Q: A tyrosine on a target helix, right beside a histidine, is the landmark of this site. The target is the ribonuclease VapC from Verrucomicrobiota, and the binder is a nanobody.

Target: MILDTCALLWLPSGDPRLTPQARERLAAERTVSFCAISAFEIALKVRDRKLELPLPPARWVRAMVDHYGLTEIPLDAELCAAAAALPPYHRDPADRFIIAAAQRLRLPVVTVDQRFAAYGVELVH

Starting nanobody: QVQLVESGGGLVQAGGSLRLSCAASGFTGTILIMAWYRQAPGKEREWVAAINVLFDSTRYADSVKGRFTISRDNAKNTVYLQMNSLKPEDTAVYYCNVEERRRSGRLGNYWGQGTQVTVSA

Co-folded model of the target and the binder:
């Protein structure tokens, strides 16, 4: 199961937009992952003062990996090319990397964005 | 096994205060988040407040911000909800929720049985 950027942020905050049902589904999972592009998106939002974190972004992401046992899905050239090649149903560059990762790994995505379903990706929300 | 036991509910007049407690036991791993939810008759369960153990940070629903305070006792694995300036709208069953990273590396999510809070006019 792959967290989108919003779900990654909601997990430690207890934000109810990550629903109790989604949290229970995550608890049933053997592996919970996030795409490395989410760290870039978070760092941009902190730089632009659209997001506050209790730690610098790189340290915050490391703390999430360590304490939640998350698996980081790296960006490689093939994933980047696949994200660029996606049909134009969803234009957000960061989300396209997450979609491409979910397709390659055949994993569901924890997201409230229904546009992910247009790519044949299972949604958890 | 894992047990969450809420206490401190009761009947109180509007403007009064109550302090809820949730004692958490039987965890094999690290507690990550402790939270309070509530459910009024005929309504969906709604989030009230949460504390992240890792960052020692708190969040509140807008409806309770400034009146309720979430806190915890590290030594006892206990979370508290101090409820001040209570209103009849706060009448609900209050539930404790705990999120854990188990020793296996998997996440765990647990609920208490609830404690009734009734606020009379």
């Amino acid at each position: 199961m792959i967290l989108d950027t919003c779900a990654l942020l909601w997990l430690p905050s207890g934000d109810p937009r990550l629903t109790p049902q989604a949290r229970e589904r995550l608890a049933a999972e053997r592996t919970v992952s996030f795409c490395a592009i989410s760290a870039f998106e978070i760092a941009l939002k902190v730089r632009d003062r659209k997001l506050e974190l209790p730690l610098p972004p790189a340290r915050w992401v490391r703390a999430m990996v360590d304490h939640y046992g998350l698996t980081e899905i790296p960006l490689d050239a093939e994933l980047c090319a696949a994200a660029a090649a996606l049909p134009p149903y969803h234009r957000d560059p960061a989300d396209r990397f997450i979609i491409a990762a979910a397709q390659r790994l055949r994993l569901p995505v924890v997201t409230v964005d229904q546009r992910f379903a247009a790519y044949g990706v299972e949604l958890v929300h | 096994q894992v047990q969450l036991v809420e206490s401190g509910g009761g009947l109180v007049q509007a403007g009064g205060s109550l302090r809820l407690s949730c004692a958490a036991s039987g965890f094999t791993g690290t507690i990550l988040i402790m939270a309070w939810y509530r459910q009024a008759p005929g309504k969906e369960r709604e989030w009230v407040a949460a504390i992240n153990v890792l960052f020692d940070s708190t969040r509140y629903a807008d409806s309770v911000k400034g009146r309720f305070t979430i806190s915890r006792d590290n030594a006892k694995n206990t979370v508290y909800l101090q409820m001040n300036s209570l209103k009849p709208e706060d009448t609900a069953v209050y539930y404790c929720n705990v999120e854990e990273r188990r020793r296996s590396g998997r996440l765990g999510n647990y609920w208490g049985q609830g404690t009734q809070v009734t606020v009379s006019a």

How do they meet?

A: That tyrosine is target Y68, contacted by binder L32, R101 and L107. The binder's CDR2 lies against target P12 and W60, while its framework covers target P16 and P20. Numbering is sequential along each chain, not by an antibody scheme. All structures and binding effects here are computed, not measured.

Q: The first trial is R101Y, in CDR3. What happens?

A: It ranks worse. Binder R101 hydrogen-bonds to the backbone of target D66 and packs against Y68. With tyrosine there is no reliable pose, perhaps because a rigid ring cannot reproduce arginine's reach.

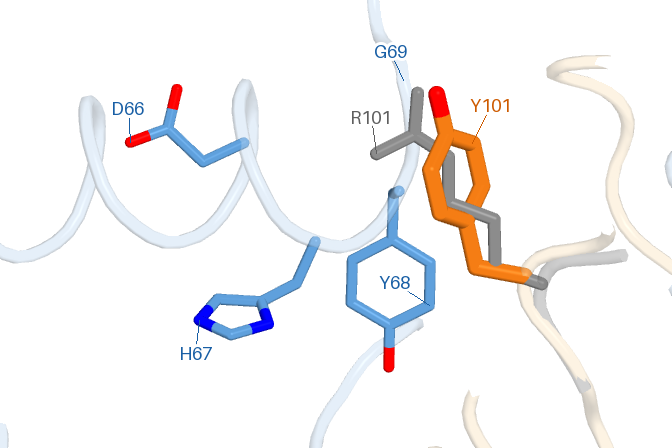
R101Y near target D66, H67 and Y68, with the old side chain gray, the new one orange and target residues blue. Dashes in these pictures mark polar contacts in a single prediction; some don't hold up in repeat predictions, and the text doesn't count them.

Q: What about N52V in CDR2, with R106S and L107E in CDR3?

A: The modelled interface deteriorates. Binder N52 and R106 hydrogen-bond to the backbone of target P12 and A28 respectively, and binder L107 rests on target Y68. Valine has no side-chain donor, serine is short and glutamate adds charge. Any of these could explain why the placement becomes uncertain.

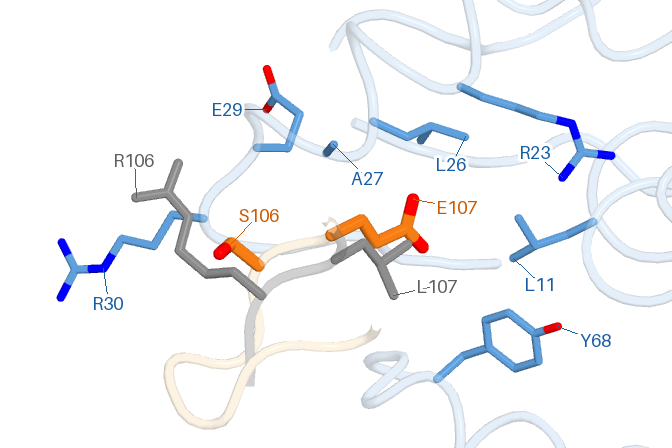
L107E and R106S, laid onto the earlier design's pose, near target R23, A27, R30 and Y68.

Q: And L32V in CDR1, together with R101Q and R106W?

A: These are expected to reduce affinity. Binder L32 lies against target H67 and Y68, and valine shortens it, while both arginines that bond to the target backbone are replaced. No dependable pose emerges, and the changes cannot be judged separately.

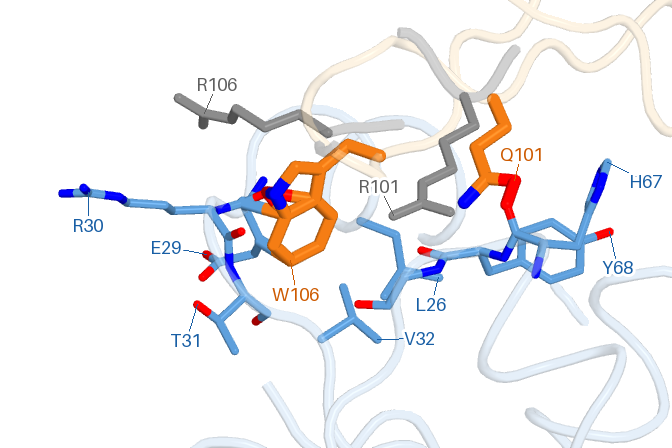
R106W and R101Q near target E29, R30, H67 and Y68.

Q: How does L107E do alone?

A: It ranks worse, and the binder's position is again unsettled. Leucine offers target Y68 a nonpolar surface, whereas glutamate probably pays to shed water beside that ring. This change is unfavorable even without its earlier companions.

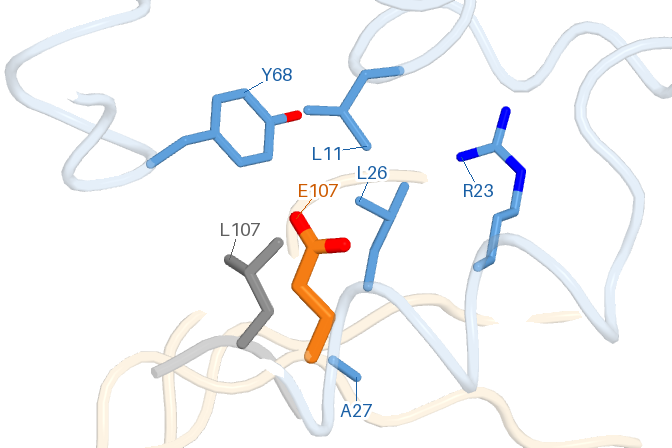
L107E near target L11, R23, L26, A27 and Y68.

Q: Suppose L32Y, R101Y and R106L go in together?

A: Predicted affinity falls. The binder's leucine against target H67 and Y68 becomes bulkier, and the arginines bonding to target D66 and A28 are gone. The model cannot place this variant with confidence, as with R101Y alone. The starting sequence remains the working design.

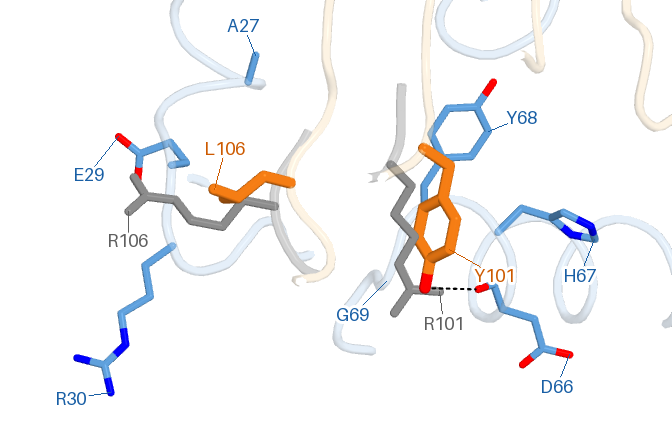
R101Y and R106L near target E29, R30, D66 and Y68.

Q: What comes of I33L in CDR1, V53A in CDR2 and R103L in CDR3?

A: The modelled interface improves greatly, and all three are carried into the working design. Binder I33 packs against target P12, whereas L33 meets G14. Binder A50 also gains contact with G14, and R59 packs against target D15. Binder W47 loses its bond to the G14 backbone, and binder L54 and F55 leave target A63.

Positions 53 and 103 make no lasting contact before or after. Leucine's different branching may seat the binder better on the target loop, but the other changes could act through CDR shape, so none gets individual credit.

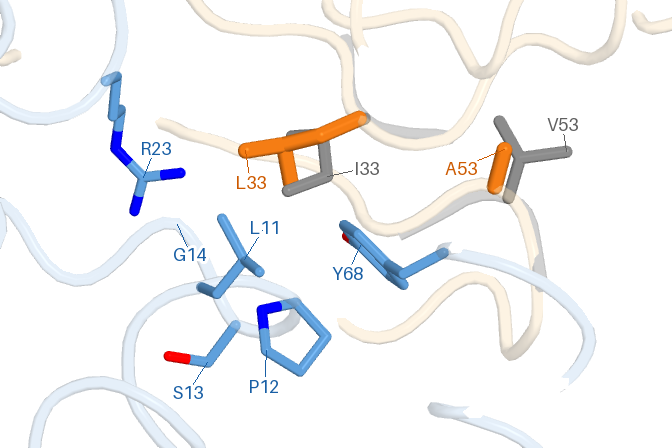
I33L and V53A near target P12, S13, G14 and Y68.

Q: From there, what do L32K and L33Y do with N109R in CDR3?

A: They rank far worse. In the working design, binder L32 touches target H67 and Y68, L33 touches G14, and N109 touches E24. Arginine might seem suited to that glutamate, but no trustworthy pose supports a pairing. Charge at position 32 or bulk at 33 may disrupt the fit.

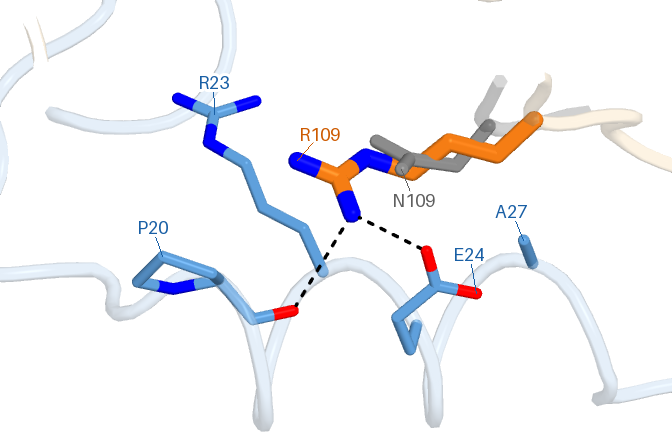
N109R near target P20, R23, E24 and A27.

Q: How about N52W and F55I in CDR2, plus G105I in CDR3?

A: They are expected to reduce affinity sharply. Binder W52 gives up asparagine's bond to the target P12 backbone, instead packing against P12, W60, A63, M64 and Y68 and bonding to H67. Binder I55 keeps target P54 and L55 but loses phenylalanine's contact with W60 and M64. Binder I105 grazes target E29 and R30, where glycine grazed Y68.

Elsewhere, binder I31 and W47 gain hydrogen bonds, but binder A50 leaves target G14 and W111 loses its bond to target E24. The tryptophan may gain its contacts by displacing the binder, though it is not tested alone.

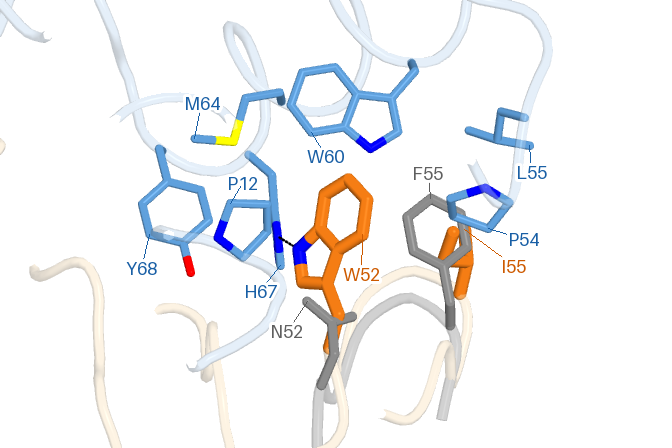
N52W and F55I near target P12, P54, L55, W60, M64, H67 and Y68.

Q: What does G105Y do by itself?

A: The design ranks worse. Binder G105 only skims target Y68, and tyrosine does little more, brushing Y68 and G69. Binder A50 also loses target G14. The ring apparently adds little packing while costing the loop glycine's flexibility.

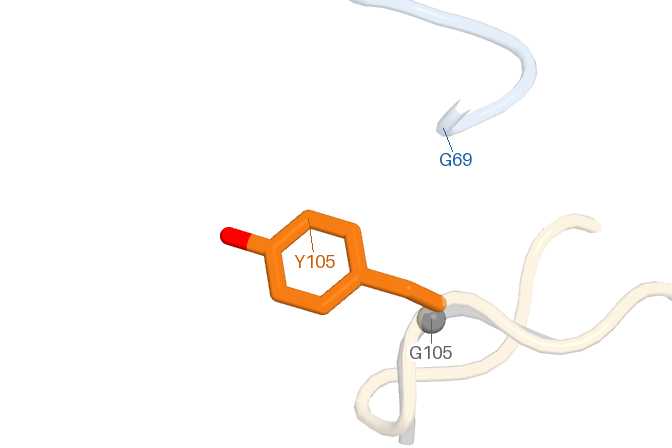
G105Y near target G69.

Q: And M34L, in CDR1?

A: The ranking is essentially unchanged. Neither side chain keeps contact with the target, so this nonpolar swap appears tolerated. The working design retains methionine.

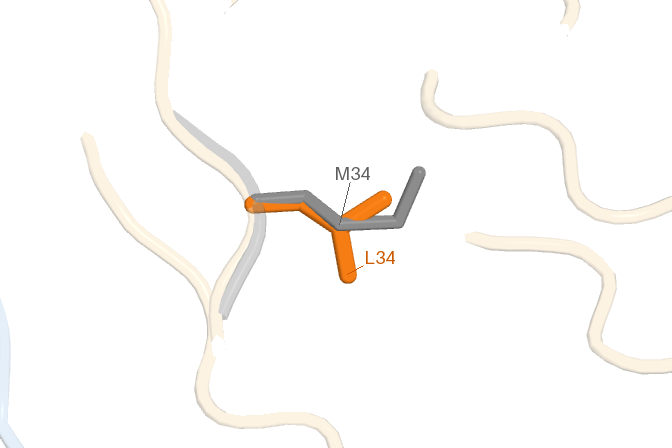
M34L, with no target residue close enough to be drawn.

Q: What is the effect of G108W, in CDR3?

A: The modelled interface deteriorates markedly. Like glycine, tryptophan hardly reaches target A27. Binder W47, N52 and F55 gain contacts with target G14, Y68 and A63 respectively, while binder A50, R106 and W111 lose their interactions with G14, R30 and E24. Such scattered effects suggest that the whole binder shifts.

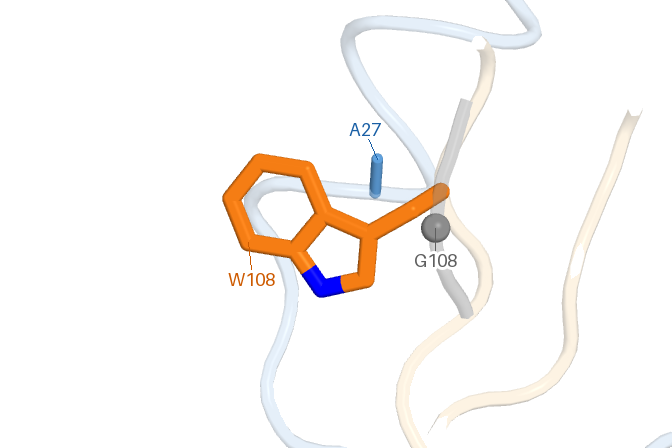
G108W near target A27.

Q: And G108P at the same position?

A: It ranks far worse. Proline also just skims target A27, and the same shifts appear, except that binder R106 keeps target R30. Since such different side chains fare alike, the loop probably needs glycine's backbone freedom or minimal size.

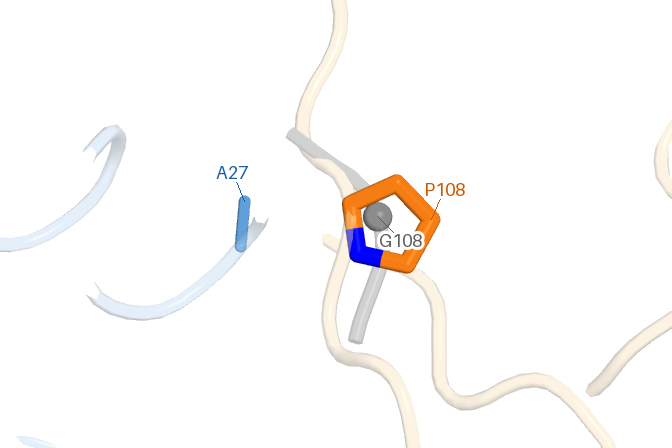
G108P near target A27.

Q: How does R59K, in CDR2, compare?

A: Predicted affinity stays about level. Lysine keeps the salt bridge to target D15 and avoids arginine's closeness to the positive target R17, but loses contact with S13. Binder W47 regains its bond to target G14. These effects may cancel, and the working design keeps arginine.

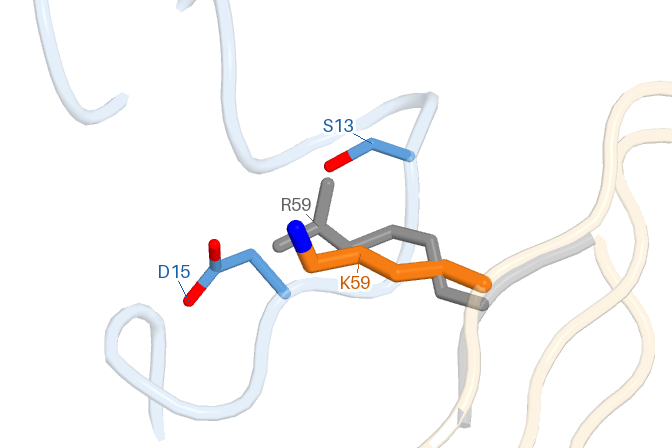
R59K near target S13 and D15.

Q: What about F55W, L107I and G108V together?

A: They rank worse. Binder W55 keeps target P54, L55 and W60, trading M64 for P12. Binder I107 still meets target Y68 and adds a backbone bond to A27, which V108 only brushes. Binder R106 and W47 gain bonds too, so the contacts do not explain the decline. Losing G108 is a plausible cause, given the earlier trials.

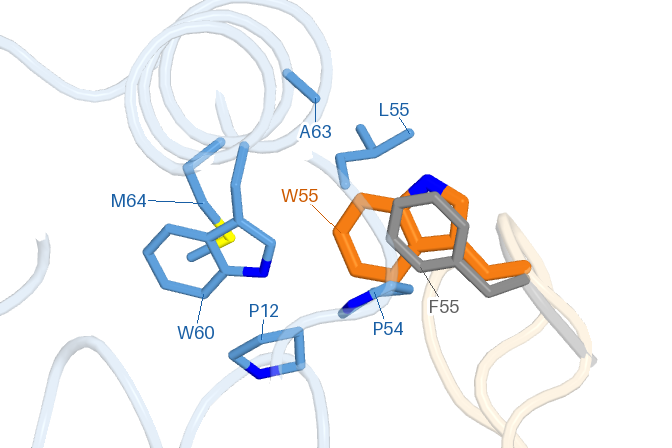
F55W near target P12, P54, L55, W60 and M64.

Q: And N52S, in CDR2?

A: It is expected to enhance affinity and joins the working design. Serine preserves asparagine's hydrogen bond to the target P12 backbone, so no new contact accounts for the gain. A smaller donor may make that bond with less crowding.

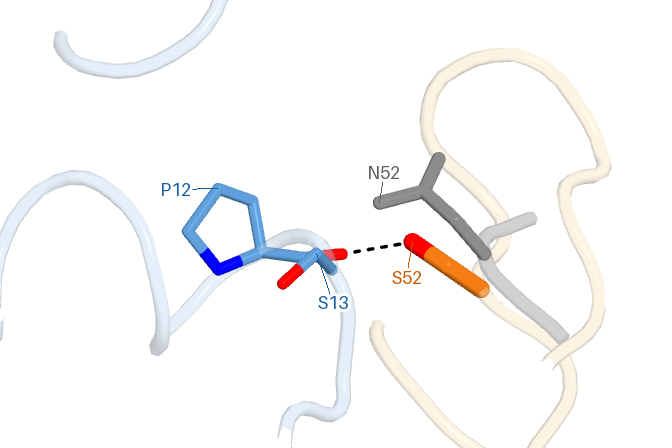
N52S near target P12 and S13.

Q: Which design is best overall?

A: The one carrying I33L, N52S, V53A and R103L. It ranks far better than the start, and its interface is predicted with confidence.

Final nanobody: QVQLVESGGGLVQAGGSLRLSCAASGFTGTILLMAWYRQAPGKEREWVAAISALFDSTRYADSVKGRFTISRDNAKNTVYLQMNSLKPEDTAVYYCNVEERRLSGRLGNYWGQGTQVTVSA

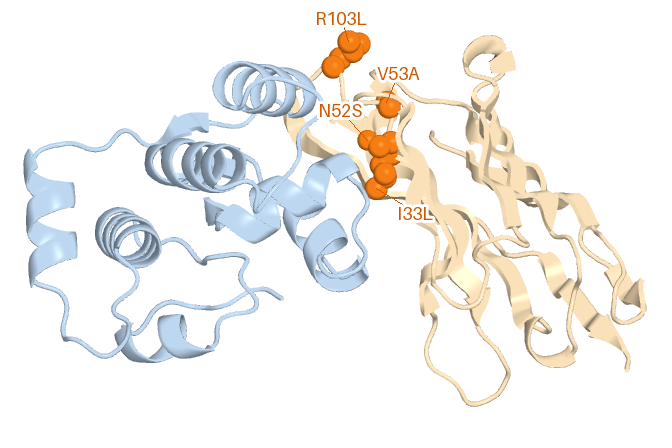
The final complex, with the target pale blue, the binder pale orange and side chains that differ from the start as orange spheres.

Q: What does this target want from a binder?

A: Around target H67 and Y68, the predictions favor nonpolar packing from binder L32 and L107, with R101 reaching the D66 backbone. At target P12 and G14, they favor a small hydrogen-bond donor at binder position 52 and leucine at 33, although the latter's support comes only alongside A53 and L103.

Binder F55 covers the nonpolar patch of target P54, L55 and W60, and either arginine or lysine at binder position 59 pairs with target D15. Binder E99 forms a salt bridge with target R23, and R106 bonds to the target backbone at A28 and E29. Framework Y37, W47 and W111 cover target P16 and P20, with W111 also bonding to E24, though neither these residues nor E99 is ever varied.

The predictions favor keeping binder G105 and G108, and avoiding glutamate at 107, tyrosine at 101 and, less certainly, bulk at 52.